User: This site is a chemical patchwork. Its helices offer lysine, glutamate, histidine and asparagine beside greasy valine and tyrosine, and the nearby strands and loops add another lysine, a proline and aspartates. A binder has to bury the greasy parts without stranding the charges. The target is an N-acetyltransferase domain-containing protein from Bacillota, and the starting binder is an antibody Fv.

Target sequence: MKKYEFKNNIPTLEEYKYLCESVGWTNYMNFEVVETSLKNSIHCITVKDNEQIVGMGRIVGDGAIYFYIQDIVVHPDYQKNGIGKKIMHILVEYLNQNAPDKAFVGLFASQGKESFYEKYDFKDYSPNMTGMFTVISKK

Starting heavy-chain and light-chain variable domains: VH: EVQLVESGGGLVQPGGSLRLSCAASGFSIRDGVIHWVRQSPGKGLEWVARIHIKIGEKRYADSVKGRFTISADTSKNTAYLQMNSLRAEDTAIYYCSRYAHTEDGLRGYWGQGTLVTVSS VL: DIQMTQSPILLSASVGDRVTITCRASQDVMFFVAWYQQRTNGSPRLLIYSIDELASGVPSRFSGSRSGTDFTLTISSLQPEDEADYYCQQSYESPWTFGAGTKVEIK

How are the swaps judged?

Expert: Nothing here is measured in a lab: the structures are computed, and each effect is called from a structure prediction model's own scoring of the interface. Whether any design really binds is unknown. Numbering runs sequentially along each chain, so it may differ from standard antibody schemes.

User: The first step changes two CDR-H3 residues, heavy-chain p.Tyr99Asn/Asp104Gly. What happens?

Expert: At the start, Tyr99 only grazes target Gln97, while Asp104 forms a salt bridge with target Lys7. The double swap ranks level with the start, so the start remains the best design so far. Asn99 now hydrogen-bonds to Gln97, and Gly104, having no side chain, loses the salt bridge. One polar contact gained may roughly offset one charged contact lost.

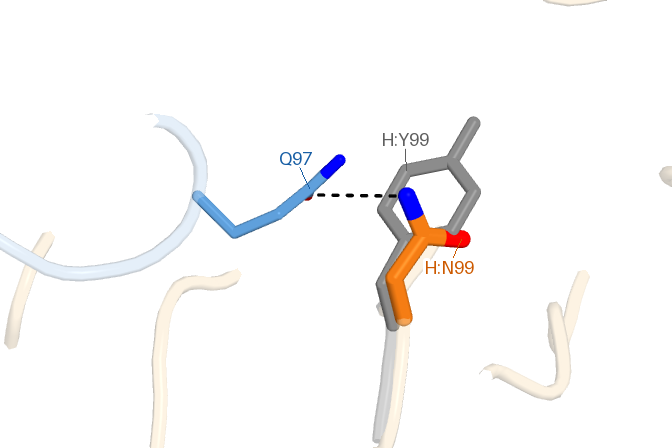
Heavy-chain p.Tyr99Asn near target Gln97, with the old side chain in gray, the new one in orange and the target in blue. Throughout, dashed lines are the polar contacts of just the one model drawn; a bond that most other predictions lack is treated as absent in the text.

User: Next, from that same start, comes heavy-chain p.Ile55Arg/His101Tyr, in CDR-H2 and CDR-H3.

Expert: Ile55 sits against target Ala64 and Pro100. His101 packs among target His43, Tyr94 and Gln97 and hydrogen-bonds to Glu93. The pair ranks far worse and is dropped. The model no longer settles on a clear way of docking, so there are no new contacts to interpret. Placing a charged arginine where isoleucine met a small, greasy patch may contribute, but the two swaps can't be separated.

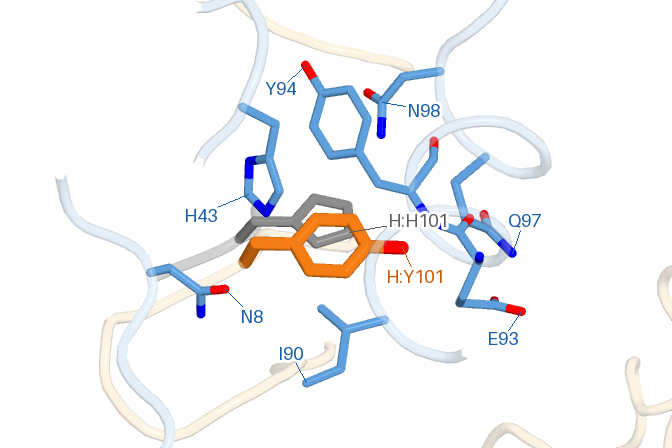
Heavy-chain p.His101Tyr, with target His43, Glu93, Tyr94 and Gln97 among the residues drawn.

User: What about heavy-chain p.Gly105Ala in CDR-H3 with light-chain p.Phe32Tyr in CDR-L1?

Expert: Gly105 lightly brushes target Asn8, and Phe32 packs on target Val92 and Asn96. Together the swaps underperform in silico by a large margin, and the start is kept. Again the predicted docking is too uncertain to read, so the contacts can't say which swap matters or why.

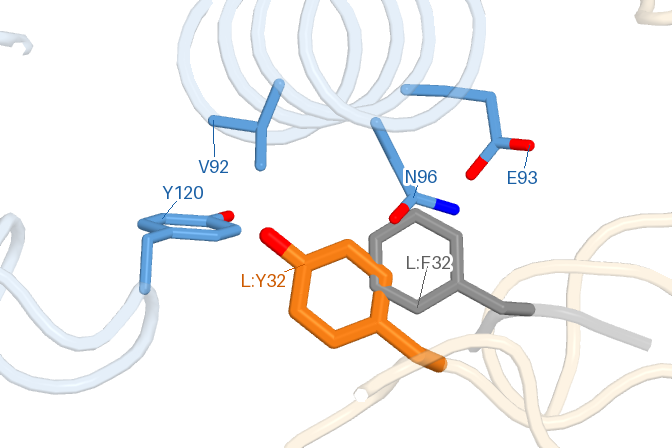
Light-chain p.Phe32Tyr, with target Val92, Glu93, Asn96 and Tyr120 drawn.

User: Now heavy-chain p.His101Phe is joined by light-chain p.Tyr92Arg, in CDR-L3.

Expert: His101 has the packing and the Glu93 hydrogen bond described earlier; Tyr92 makes only slight contact with target Asp121. This design is expected to be a stronger binder than the start, and it becomes the best design so far. Phe101 gives up the hydrogen bond but packs on target Asn8, His43, Glu93, Tyr94 and Gln97. Arg92 forms a salt bridge with Asp121, and light-chain Ser50 picks up a hydrogen bond to Glu93. Broader aromatic packing and a new pairing of opposite charges both plausibly help, in shares that can't be told apart.

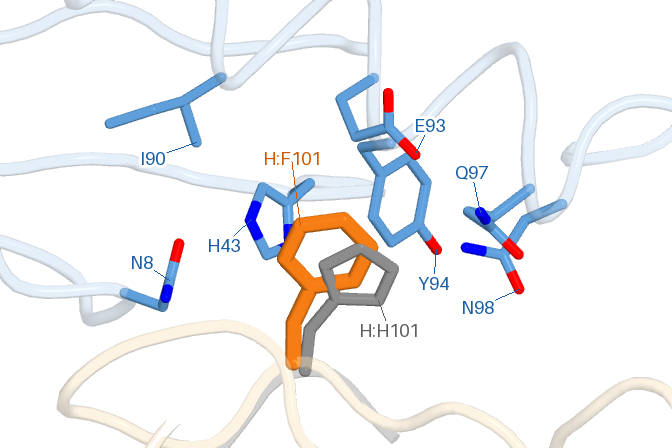
Heavy-chain p.His101Phe, with target Asn8, His43, Glu93, Tyr94 and Gln97 among the residues drawn.

User: Onto that design go heavy-chain p.Glu57Gln/Glu103Pro. What are those glutamates doing?

Expert: Glu57, in CDR-H2, packs on target Pro100 and its side chain hydrogen-bonds to the backbone of Asp101. Glu103, in CDR-H3, packs on Lys7, hydrogen-bonds to Asn9 and shares a backbone-to-backbone hydrogen bond with Asn8. The pair ranks worse and isn't carried forward. Gln57 keeps its contacts and adds packing on Asp101, and heavy-chain His52 now packs on Pro100. Pro103 keeps only the backbone link to Asn8. The lost side-chain contacts at 103 are the likelier cause, though the swaps aren't tested apart.

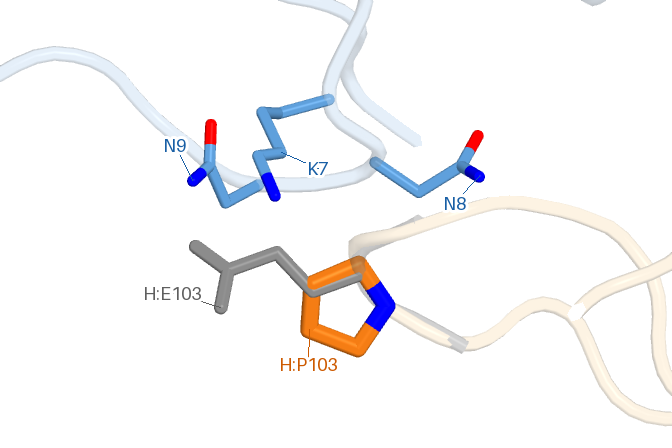
Heavy-chain p.Glu103Pro, with target Lys7, Asn8 and Asn9 drawn.

User: Then heavy-chain p.Ile53Val in CDR-H2, with light-chain p.Phe32Leu in CDR-L1?

Expert: Ile53 has no steady contact with the target, and Phe32 rests on Val92 and Asn96. The new pair outperforms the best design so far in silico and takes its place. Val53 still touches nothing steadily. Leu32 packs on Glu93 and Asn96, while light-chain Met30 loses its packing on Asp121. These contacts don't clearly explain the gain.

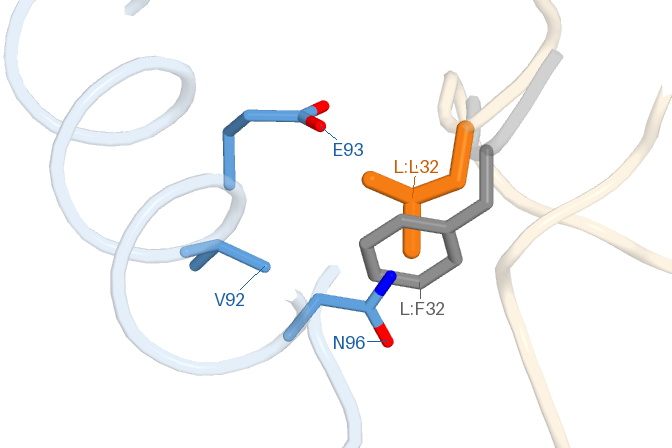
Light-chain p.Phe32Leu, with target Val92, Glu93 and Asn96 drawn.

User: The next step is heavy-chain p.Glu57Asp/Phe101Met.

Expert: Glu57 still holds Pro100 and the Asp101 backbone, and Phe101 still fills its spot between target Asn8, His43, Glu93, Tyr94 and Gln97. With both changed, the design is expected to be a much weaker binder, and it is set aside. No clear docking emerges, so the contacts give no reason. Methionine is greasy too, but it lacks phenylalanine's flat ring, which may matter here.

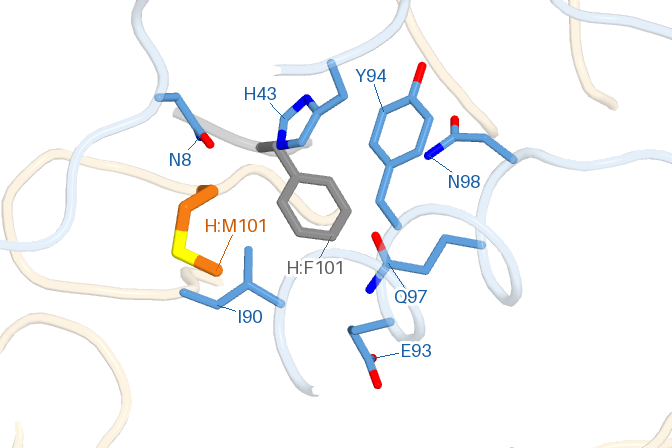
Heavy-chain p.Phe101Met, with target His43, Glu93, Tyr94 and Gln97 among the residues drawn.

User: Suppose heavy-chain p.Glu57Asp returns, this time with light-chain p.Phe31Tyr in CDR-L1.

Expert: Phe31 packs on target His89, Val92 and Tyr120; Glu57 is as before. This combination also ranks far worse, leaving the best design so far unchanged. Here the docking is readable. Asp57 still packs on Pro100 but loses the hydrogen bond to the Asp101 backbone, perhaps because its side chain is shorter. Tyr31 no longer packs on His89, and heavy-chain Phe101 loses Gln97. Met30 regains Asp121, which evidently doesn't make up for the rest.

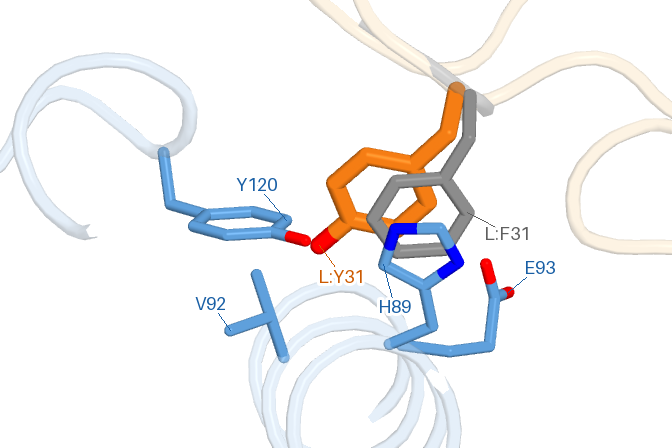
Light-chain p.Phe31Tyr, with target His89, Val92, Glu93 and Tyr120 drawn.

User: What follows from heavy-chain p.Glu103Leu plus light-chain p.Ala55Glu, in CDR-L2?

Expert: Glu103 has its Lys7 packing and its hydrogen bonds to Asn8 and Asn9, while Ala55 touches nothing steadily. The result ranks better and becomes the best design so far. Leu103 packs on Lys7 and Asn9 and keeps the backbone link to Asn8, trading a polar side-chain contact for a greasy one. That packing may help, perhaps against the carbon chain of the lysine. Glu55 makes no steady contact, so any contribution from it goes unexplained.

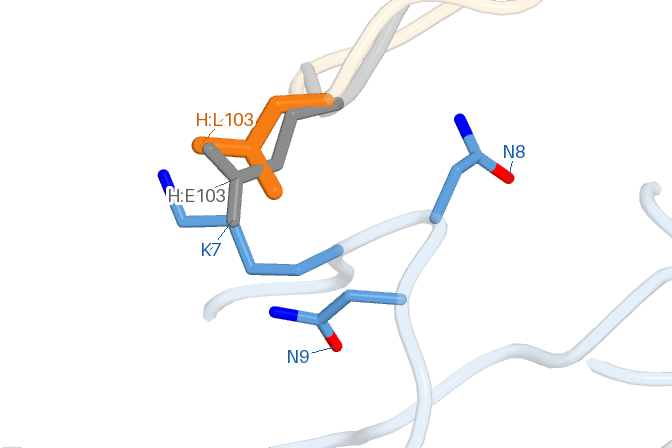
Heavy-chain p.Glu103Leu, with target Lys7, Asn8 and Asn9 drawn.

User: Next is heavy-chain p.Val33His/Phe101Trp, with position 33 in CDR-H1.

Expert: Val33 skims target Gln97 and Asn98, and Phe101 keeps its five-residue packing. The double swap underperforms by a wide margin in silico and goes no further. His33 gains a hydrogen bond to the Gln97 backbone and packs on Asn98. Trp101 hydrogen-bonds to Gln97 and reaches Ile90, but no longer packs on Asn8. Meanwhile His52 loses its bond to the Asn98 backbone, and Tyr99 loses Gln97. The added bulk may be disturbing its neighbors.

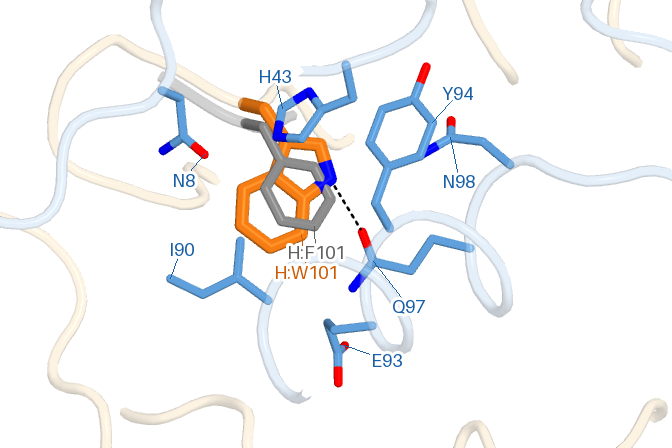
Heavy-chain p.Phe101Trp, with target Asn8, His43, Ile90, Glu93 and Gln97 among the residues drawn.

User: And heavy-chain p.Phe101Asp/Leu103Val?

Expert: Both old residues are packing: Phe101 in its pocket of five, Leu103 on Lys7 and Asn9. Their replacements rank far worse, so neither is kept. Asp101 packs only on His43 and Tyr94, with a hydrogen bond from its own backbone to Asn8. Val103 holds Lys7 alone and loses the backbone link to Asn8, and light-chain Glu53 loses its salt bridge with Lys86. A negative charge near target Glu93 is a plausible problem.

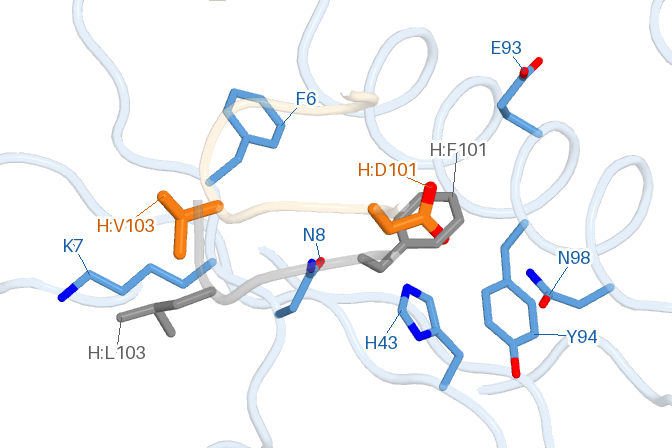
Heavy-chain p.Phe101Asp/Leu103Val, with target Lys7, Asn8, His43, Glu93 and Tyr94 among the residues drawn.

User: Light-chain p.Phe31Tyr comes back with p.Ser50Asn, in CDR-L2.

Expert: Phe31 packs on His89, Val92 and Tyr120, and Ser50 hydrogen-bonds to Glu93. The pair is expected to be a weaker binder than the best design so far, which stands. Tyr31 keeps all its packing and even adds a hydrogen bond to the His89 backbone. Asn50 packs on Glu93 without the hydrogen bond, a loss that may outweigh the gain.

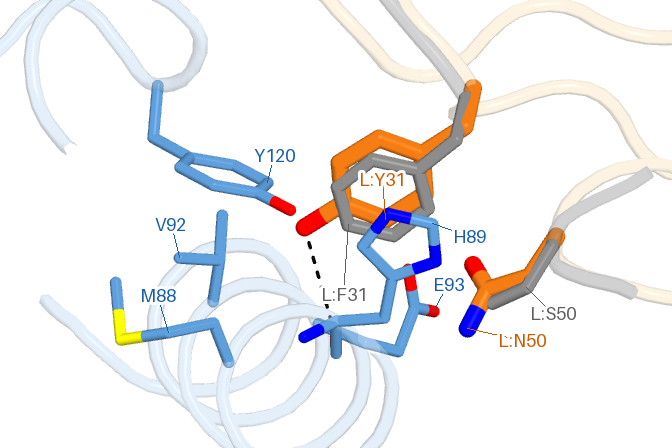
Light-chain p.Phe31Tyr/Ser50Asn, with target His89, Val92, Glu93 and Tyr120 among the residues drawn.

User: Does heavy-chain p.Phe101Val with light-chain p.Met30Ser fare differently?

Expert: Phe101 has its usual contacts, and Met30 packs on Tyr120. This version ranks far worse and is discarded. Val101 keeps Asn8 and His43 and touches Ile90, but misses Glu93, Tyr94 and Gln97. Ser30 makes only faint contact around Tyr120. Leu103 loses Asn9 and its Asn8 backbone link, Arg59 loses packing on Asp101, and light-chain Asp28 sits near the like-charged Asp121. Two smaller side chains probably leave the interface underfilled.

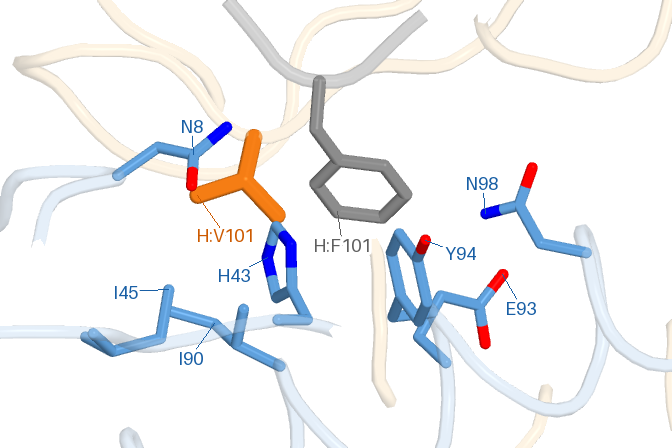
Heavy-chain p.Phe101Val, with target Asn8, His43, Ile90, Glu93 and Tyr94 among the residues drawn.

User: One more pairing: heavy-chain p.Phe101Tyr with light-chain p.Ser50Thr.

Expert: Phe101 and Ser50 both meet Glu93, the first by packing and the second by a hydrogen bond. The swaps rank worse, and the best design so far holds. Tyr101 keeps all of the phenylalanine's packing and adds hydrogen bonds to the backbones of Glu93 and Tyr94. Thr50 packs on Glu93 but loses the hydrogen bond, and Ser91 loses its side-chain hydrogen bond to Asn96. Those light-chain losses may explain the drop.

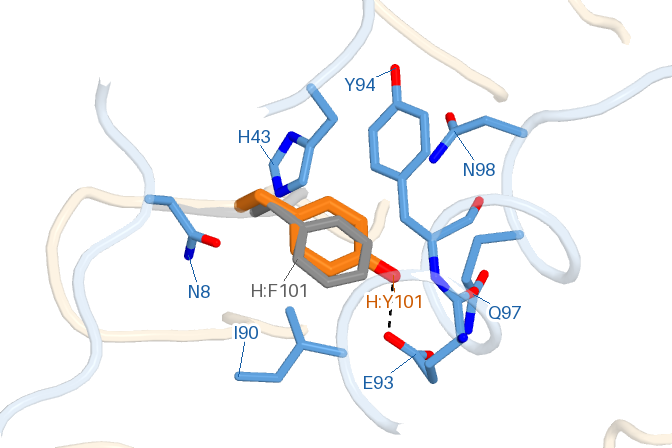
Heavy-chain p.Phe101Tyr, with target Asn8, His43, Glu93, Tyr94 and Gln97 among the residues drawn.

User: So which design finishes on top?

Expert: The one carrying heavy-chain p.Ile53Val/His101Phe/Glu103Leu and light-chain p.Phe32Leu/Ala55Glu/Tyr92Arg. It ranks far better than the start.

Final heavy-chain and light-chain variable domains: VH: EVQLVESGGGLVQPGGSLRLSCAASGFSIRDGVIHWVRQSPGKGLEWVARIHVKIGEKRYADSVKGRFTISADTSKNTAYLQMNSLRAEDTAIYYCSRYAFTLDGLRGYWGQGTLVTVSS VL: DIQMTQSPILLSASVGDRVTITCRASQDVMFLVAWYQQRTNGSPRLLIYSIDELESGVPSRFSGSRSGTDFTLTISSLQPEDEADYYCQQSRESPWTFGAGTKVEIK

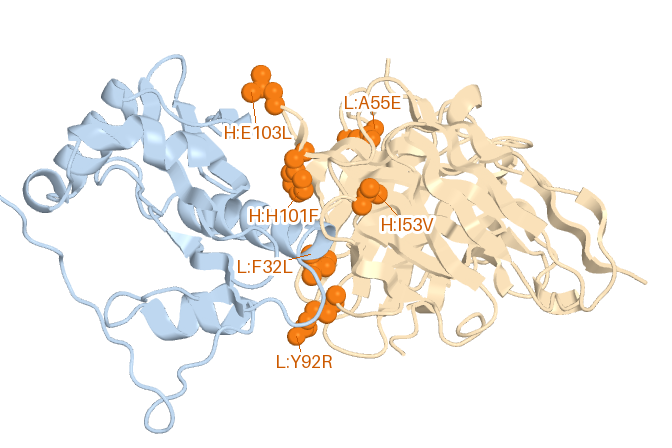
The whole final complex, with the target in pale blue, the binder in pale orange and the side chains that differ from the start as orange spheres.

User: What does this target want from a binder?

Expert: The predictions favor phenylalanine at heavy-chain 101, packed among Asn8, His43, Glu93, Tyr94 and Gln97. Methionine, valine, tryptophan, aspartate and tyrosine all rank lower there, though always alongside another swap. At heavy-chain 103 they favor leucine against Lys7 and Asn9; proline and valine both come with losses.

Heavy-chain 57 is best left as glutamate, reaching the Asp101 backbone: aspartate sits in two much weaker designs, glutamine in one weaker one. In the light chain, Phe31 and Ser50 look worth keeping, since designs that alter them rank lower, but those swaps overlap. Leucine at 32 comes with a gain that the contacts don't explain.

Charges should meet their opposites: heavy-chain Arg59 with Asp101, and light-chain Arg92 with Asp121 and Glu53 with Lys86. Heavy-chain Asp104 pairs with Lys7, yet losing it alongside a swap at 99 costs nothing overall. What to avoid is a negative charge facing Glu93, or a new hydrogen bond bought by disturbing good packing nearby.